# Side-chain swaps in a minibinder against shikimate kinase

The target was shikimate kinase from Spirochaetota.

Target sequence: MNCIILIGYRGVGKSTIAKAVAAKLECKQISLDTLLSEKIGNLQAFIKENGWEKFREEESELIEHLAYSNTVIDCGGGVVESEKNMNYLSALGTIFYLRASSQVIKERLITTNPRLSLSGTTVFNEIDEVLARRDPLYRKYADYVIDTTILSPDDSCEKIMSLYL

Starting minibinder: QSNMTYEELEATTERSMARRDAHTAAWDEAHASGAPEEEQDRASAEHRRARAVVRYYHRLLREMRQQ

Backbone model:
């Protein structure tokens, strides 16, 4: 009972690709952020009120008790900040790092949220800094890397299918 | 391995993670230095093999926690 676990920064297309893979496998797809929000409410509000440390504790509690099989699991971009959480996910299935270049991520985020283009250099510098720090973590915990900079969502899905099976 | 104590399994798992980390570092170095594609593919495959060992031990730890 092996799950397919997708990690990567926001804006790489994880949700779109997760749904496509689940459709092809005719299996369930879940989002960890959606499950977490069902447990603790609006995630941004929770983080603002309680801080990141408490958010990671709630995330750990959720992940430790996941009991899914034959499921595509879409993870929040920051899940790799916790080795404990990645150890729990590692036990559930095969981990795919969906990556894209910093430039492509910025372009995709602006397309889906045009107000980000008004945030200026500070938001783009933050993206660069986070990606530089997290890329080694994503690569460390992943079984495979899927480069969505060069692969379309459909090609990414087919690549995941071929590596999983 | 199924006859290990939980603590012994934790220690074995930690050693496998250290081995995975060494292969990850080699893969990252090949990528950062622009090594030939074949060398990067070999480093990636070695990382994946080490990662599979880590996954196996993580599954055993999960099973022991559920008993």
């Amino acid at each position: 009972m092996n799950c397919i676990i997708l990690i990567g920064y926001r804006g790489v297309g994880k949700s779109t690709i997760a749904k496509a893979v689940a459709a092809k496998l005719e299996c369930k797809q879940i989002s960890l952020d959606t499950l977490l929000s069902e447990k603790i409410g609006n995630l941004q509000a929770f983080i603002k009120e309680n801080g990141w440390e408490k958010f990671r504790e709630e995330e750990s509690e959720l992940i430790e008790h996941l009991a899914y099989s034959n499921t595509v699991i879409d993870c929040g971009g920051g899940v790799v900040e916790s080795e404990k959480n990645m150890n729990y996910l590692s036990a559930l299935g095969t981990i795919f790092y969906l990556r894209a270049s910093s430039q492509v991520i910025k372009e995709r985020l602006i397309t889906t949220n045009p107000r980000l283009s008004l945030s200026g250099t500070t938001v783009f510098n933050e993206i660069d800094e986070v990606l530089a720090r997290r890329d080694p973590l994503y690569r460390k915990y992943a079984d495979y890397v899927i480069d969505t900079t060069i692969l379309s969502p459909d090609d990414s899905c087919e690549k995941i299918m071929s590596l999983y099976l | 391995q199924s006859n290990m104590t939980y603590e012994e399994l934790e220690a074995t798992t930690e050693r496998s993670m250290a081995r995975r980390d060494a292969h990850t570092a080699a893969w990252d170095e090949a990528h950062a230095s622009g090594a030939p594609e074949e060398e990067q593919d070999r480093a990636s495959a070695e990382h994946r093999r080490a990662r599979a060992v880590v996954r196996y031990y993580h599954r055993l730890l999960r099973e022991m926690r559920q008993q």

Every structure and outcome here reflects a computer prediction of the interface, with nothing measured at the bench.

## Contacts along both helices

The first mutant, W27E, replaced a tryptophan on the binder's first helix that lay against the target's R139 and V145. The change was predicted to hurt binding badly, and no reliable complex emerged. Glutamate could in principle pair with arginine, but this spot probably needed a broad, mostly nonpolar surface more than a complementary charge.

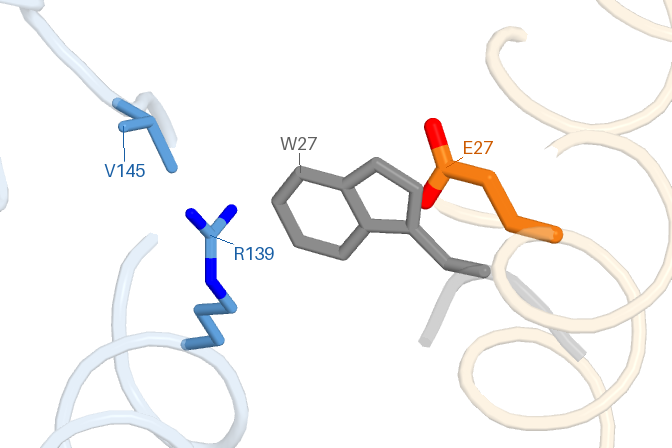
W27E beside target R139 and V145, with the old side chain in gray, the new one in orange and target residues in blue. Dashes in these pictures mark polar contacts in a single prediction; some don't hold up in repeat predictions, and the text doesn't count them.

On the second helix, H58S removed a histidine that hydrogen-bonded to target N87 and S90 and rested on A91. The binder ended up binding worse in the prediction. Its placement was uncertain, but serine was plausibly too short to span the same residues.

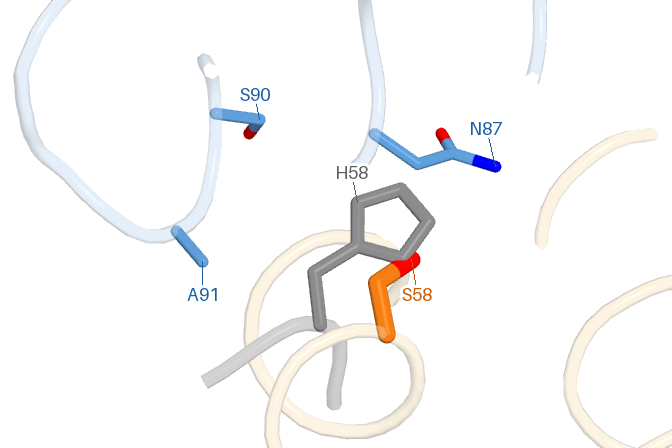
H58S with target N87, S90 and A91.

One turn along, R62Y replaced an arginine that touched target A91 and hydrogen-bonded to the backbone of target L66. Carrying this swap, the binder was expected to attach far more firmly, and it became the incumbent, the design on which further swaps were made. Tyrosine kept the A91 contact and gave up the hydrogen bond. A ring may have suited that small nonpolar residue better than a flexible, charged chain did.

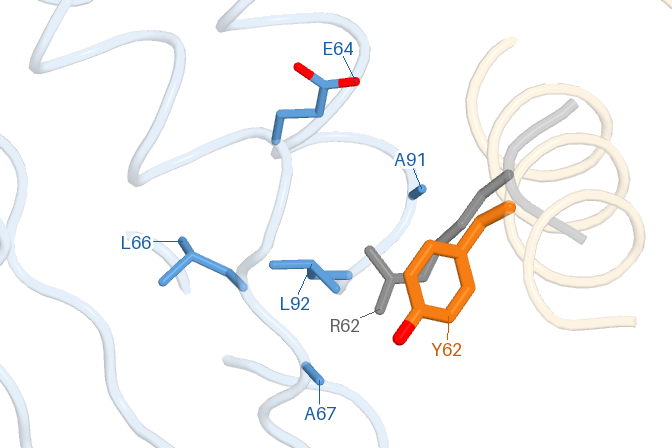
R62Y with target E64, L66, A67, A91 and L92.

## The arginines facing target D143

R51K altered a second-helix arginine that formed a salt bridge with target D143, leaned on A142, and hydrogen-bonded to S90 and the backbone of Y141. With the incumbent as the baseline, the swap sharply lowered predicted affinity. The binder could not be placed with confidence. Lysine preserved the charge, so the likely loss was arginine's flat guanidinium group, which can serve several hydrogen-bond partners at once.

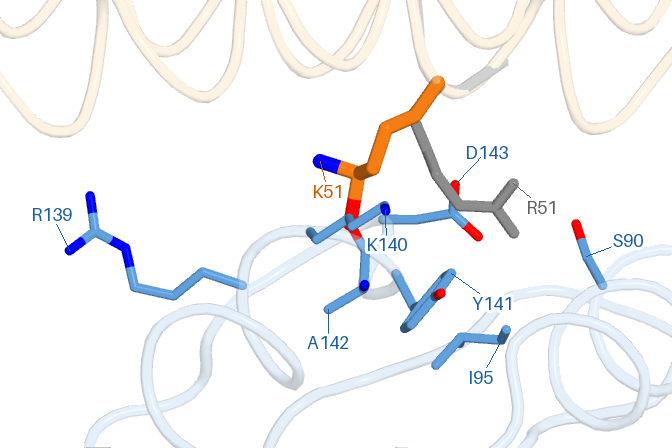
R51K amid target residues including S90, Y141, A142 and D143.

R55A trimmed the next arginine along that face, which also paired with target D143. The computed outcome was a large loss of binding, with no dependable bound arrangement. Alanine cannot form a salt bridge, which suggested that this additional pairing with the aspartate mattered too.

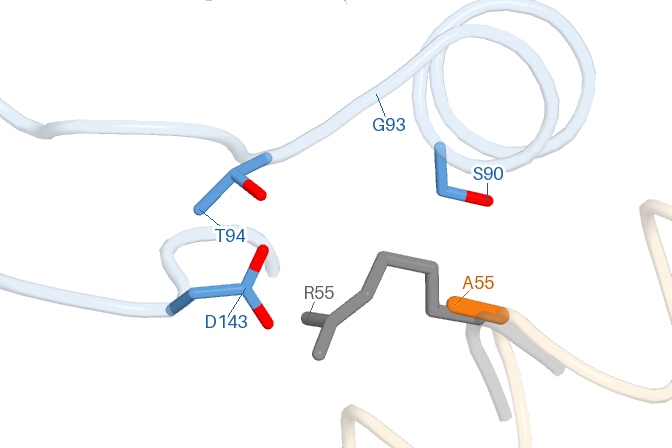
R55A with target S90, G93, T94 and D143.

## The margin of the first helix

D21Q neutralized a binder aspartate that only grazed target K140. For predicted binding, it was strongly detrimental and left the docking unresolved. Lost attraction to the lysine may have contributed, but so faint a contact did not explain the size of the drop.

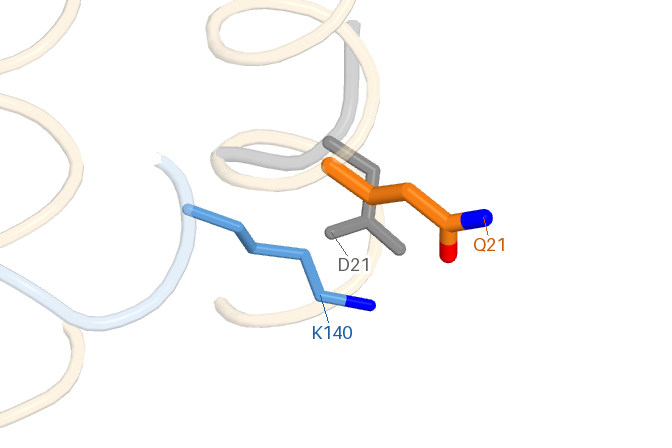
D21Q laid onto the earlier design's pose, near target K140.

S16A changed a first-helix serine that had no persistent contact with the target. The change was roughly neutral for modelled binding and was not kept. Alanine found no partner either, though binder R65 came to rest on target Y88. The hydroxyl apparently mattered little.

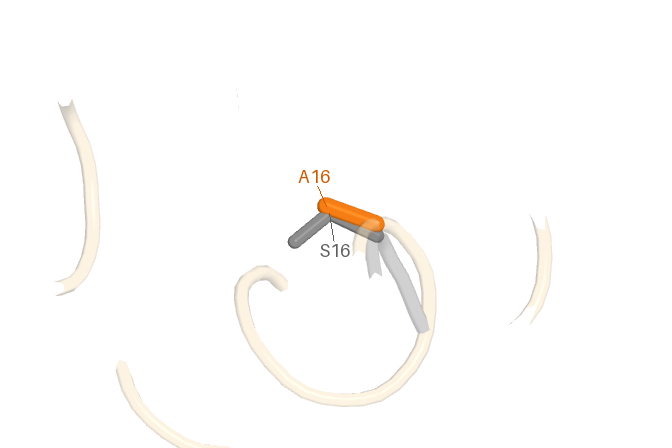
S16A, with no target residue near enough to be drawn.

## Around target S90

H58T put threonine in place of the histidine that, in the incumbent, covered target N87, S90 and A91 and hydrogen-bonded to S90. As for this mutant, it ended up binding far worse in the calculation, without a trustworthy structure. As with serine, a short hydroxyl side chain seemed unable to match the ring's reach and packing.

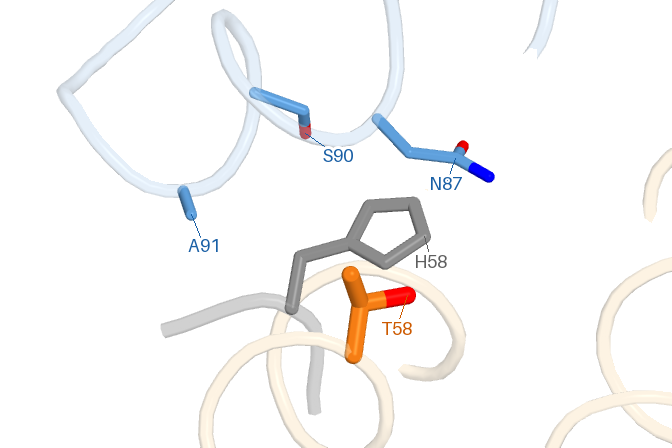
H58T with target N87, S90 and A91.

R51H revisited the binder arginine linking target S90, Y141, A142 and D143. Carrying histidine there, the binder was predicted to hold on much less firmly. The new residue kept the backbone hydrogen bond to Y141 and touched Y141 and D143, but lost the salt bridge and the bond to S90. Binder H58 also let go of S90, and fresh contacts from binder H47 and R55 did not compensate. Taken with the lysine result, this pointed to a need for both arginine's charge and its shape.

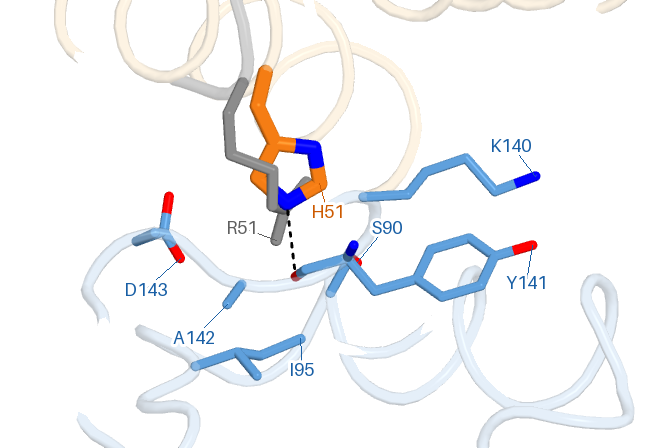
R51H amid target residues including S90, Y141, A142 and D143.

## The first helix and target R139 and K140

R20N shortened a binder arginine that lay along target K140. Relative to the incumbent, it lowered computed affinity. Asparagine only brushed K140, which formed a salt bridge with binder D21 instead. Meanwhile, binder R51 lost its packing on target A142 and D143, and binder H58 lost its bond to target S90. The long side chain may have helped seat both helices.

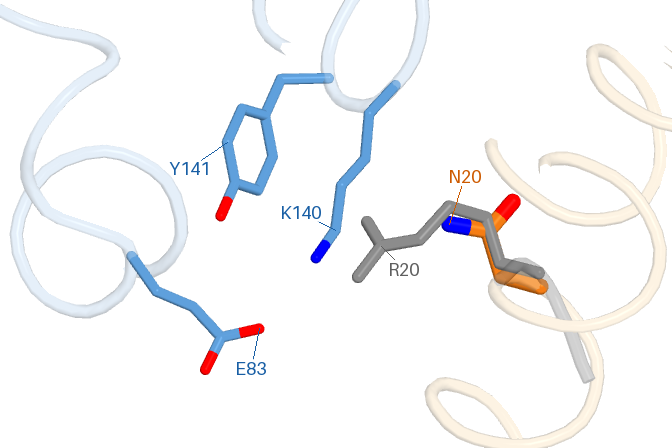
R20N with target E83, K140 and Y141.

R20W exchanged the same arginine, with its contact to target K140, for tryptophan. The outcome was a heavy predicted loss of binding, and no convincing complex was found. Bulk alone appeared insufficient, perhaps because a rigid, neutral ring could not mimic a flexible, positive chain near target E83.

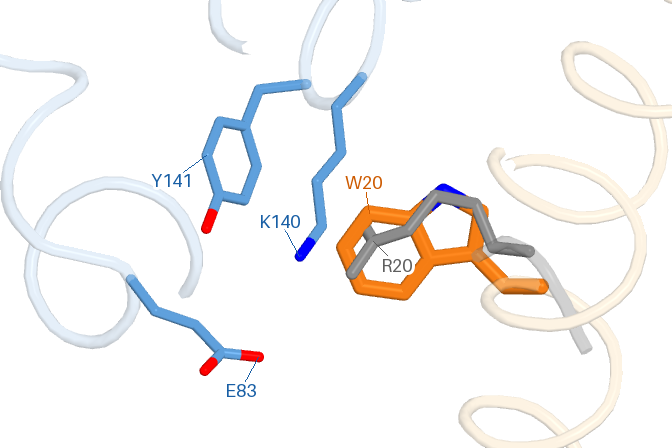
R20W with target E83, K140 and Y141.

A26V enlarged a first-helix alanine that made no consistent target contact. For modelled binding, the swap was beneficial, and it joined R62Y in the incumbent. Valine had no steady partner either, but binder M17 now reached target N87, and binder R20 met target Y141 while sitting near the like charge of K140. Binder H47 lost a hydrogen bond to the backbone of target A142. The effect was presumably indirect, possibly a small shift in how the helices sat.

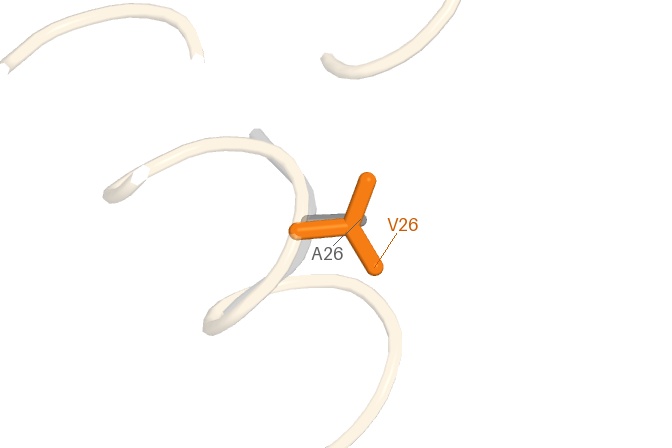
A26V, with no target residue near enough to be drawn.

W27M put methionine where the binder's tryptophan covered target R139 and V145. The change hurt predicted binding. Methionine held on to R139 but not V145, binder D28 lost its salt bridge to R139, and the packing recently gained by binder M17 and R20 disappeared. A slimmer nonpolar chain probably did only part of the ring's job, consistent with the steeper drop seen for glutamate.

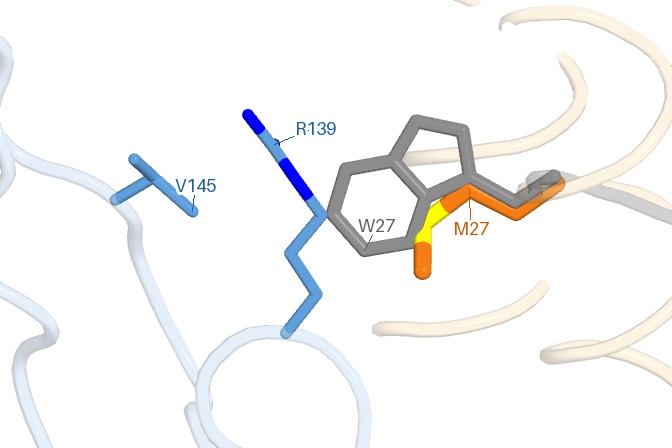
W27M with target R139 and V145.

## The target helix bearing E83 and N87

R20S removed a binder arginine that by then formed a salt bridge with target E83 and lay against K140 and Y141. This mutant ended up with weaker computed binding. Serine made no lasting target contact, and binder M17 slipped off target N87, among other rearrangements. All three replacements at this position fit a preference for a long, flexible, positive side chain.

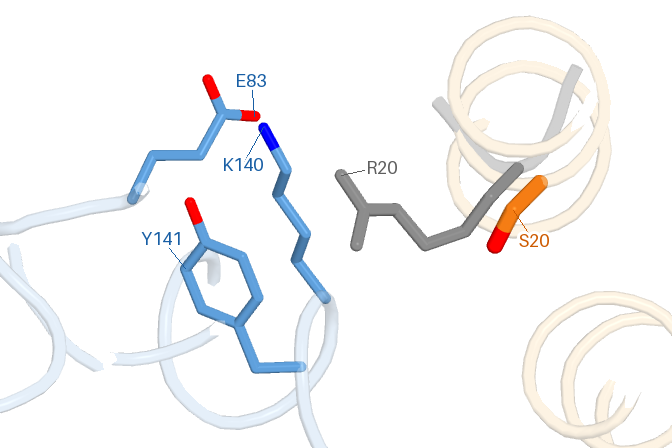
R20S with target E83, K140 and Y141.

M17R replaced the first-helix methionine resting on target E83 and N87. Carrying it, the binder was expected to attach far less firmly, and its position on the target became unclear. The nearby glutamate might have offered a salt bridge, but it already paired with binder R20, and another arginine may have crowded or repelled that neighbor.

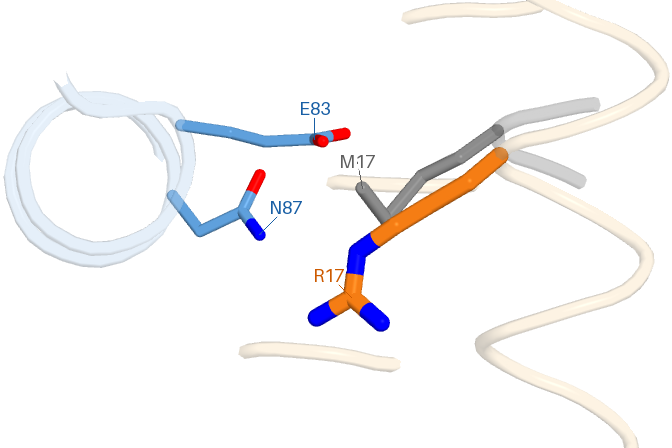
M17R with target E83 and N87.

H58T came up again, now alongside A26V, with the binder's histidine hydrogen-bonded to target N87 and S90 and touching A91. Against the incumbent, it lowered predicted affinity steeply. Once more there was no credible docked structure, which suggested that the valine had not eased the dependence on this ring.

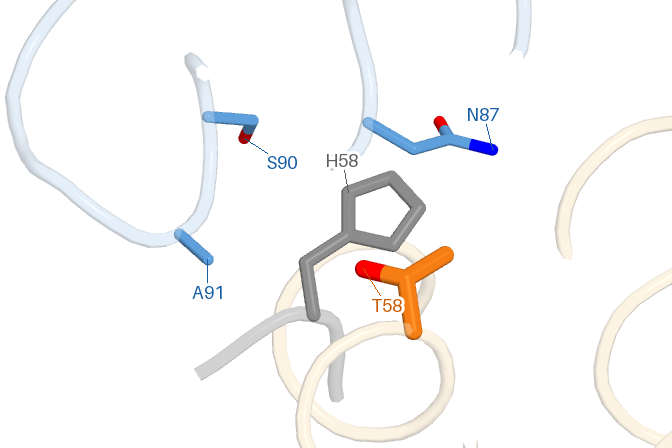
H58T in the design carrying A26V, with target N87, S90 and A91.

## The edge beside target R139

H31K swapped a first-helix histidine that leaned on target R139. The outcome was a predicted gain in binding, and this mutant became the incumbent. Lysine still lay against R139, despite bringing two positive charges close together, while binder M17 and R65 lost their contacts with target N87 and Y88, respectively. These contacts did not explain the gain. Attraction to nearby target D135 or lysine's greater tendency to form helices may have helped, although no salt bridge to D135 appeared.

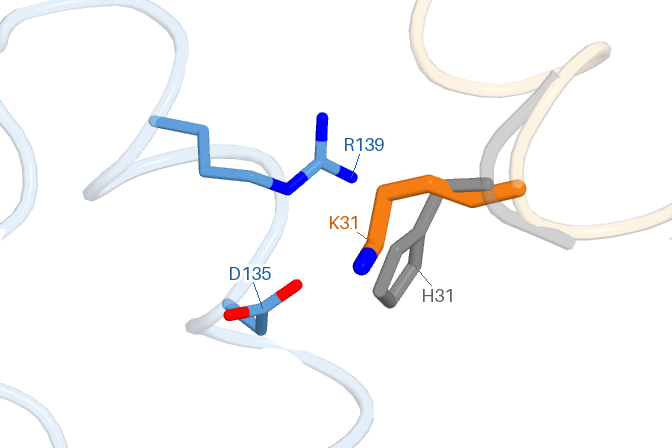
H31K with target D135 and R139.

## The whole interface

The best design overall carried A26V/H31K/R62Y and was predicted to bind far better than the start.

Final sequence: QSNMTYEELEATTERSMARRDAHTAVWDEAKASGAPEEEQDRASAEHRRARAVVRYYHRLLYEMRQQ

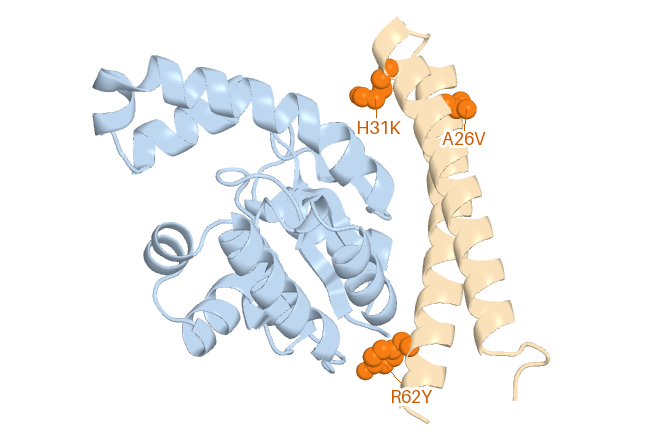
The final complex, with the target in pale blue, the binder in pale orange and the side chains of A26V/H31K/R62Y as orange spheres.

On the binder's second helix, the predictions favored arginines at 51 and 55 to pair with target D143, with R51 also bonding to target S90 and the Y141 backbone. They preferred histidine at 58, across target N87, S90 and A91, and tyrosine over arginine at 62, against A91.

On the first helix, they favored tryptophan at 27 against target R139, arginine at 20 reaching target E83, K140 and Y141, and methionine at 17 beside E83. Aspartate at 21, valine at 26 and lysine at 31 were also preferred, for less clear reasons. Binder D28 and H47 supplied a salt bridge and hydrogen bonds to the target's backbone, respectively, but neither was varied.

The predictions argued against shortening the main contact residues, putting glutamate at 27 or arginine at 17, and assuming that equal charge at 51 or sheer bulk at 20 could stand in for arginine.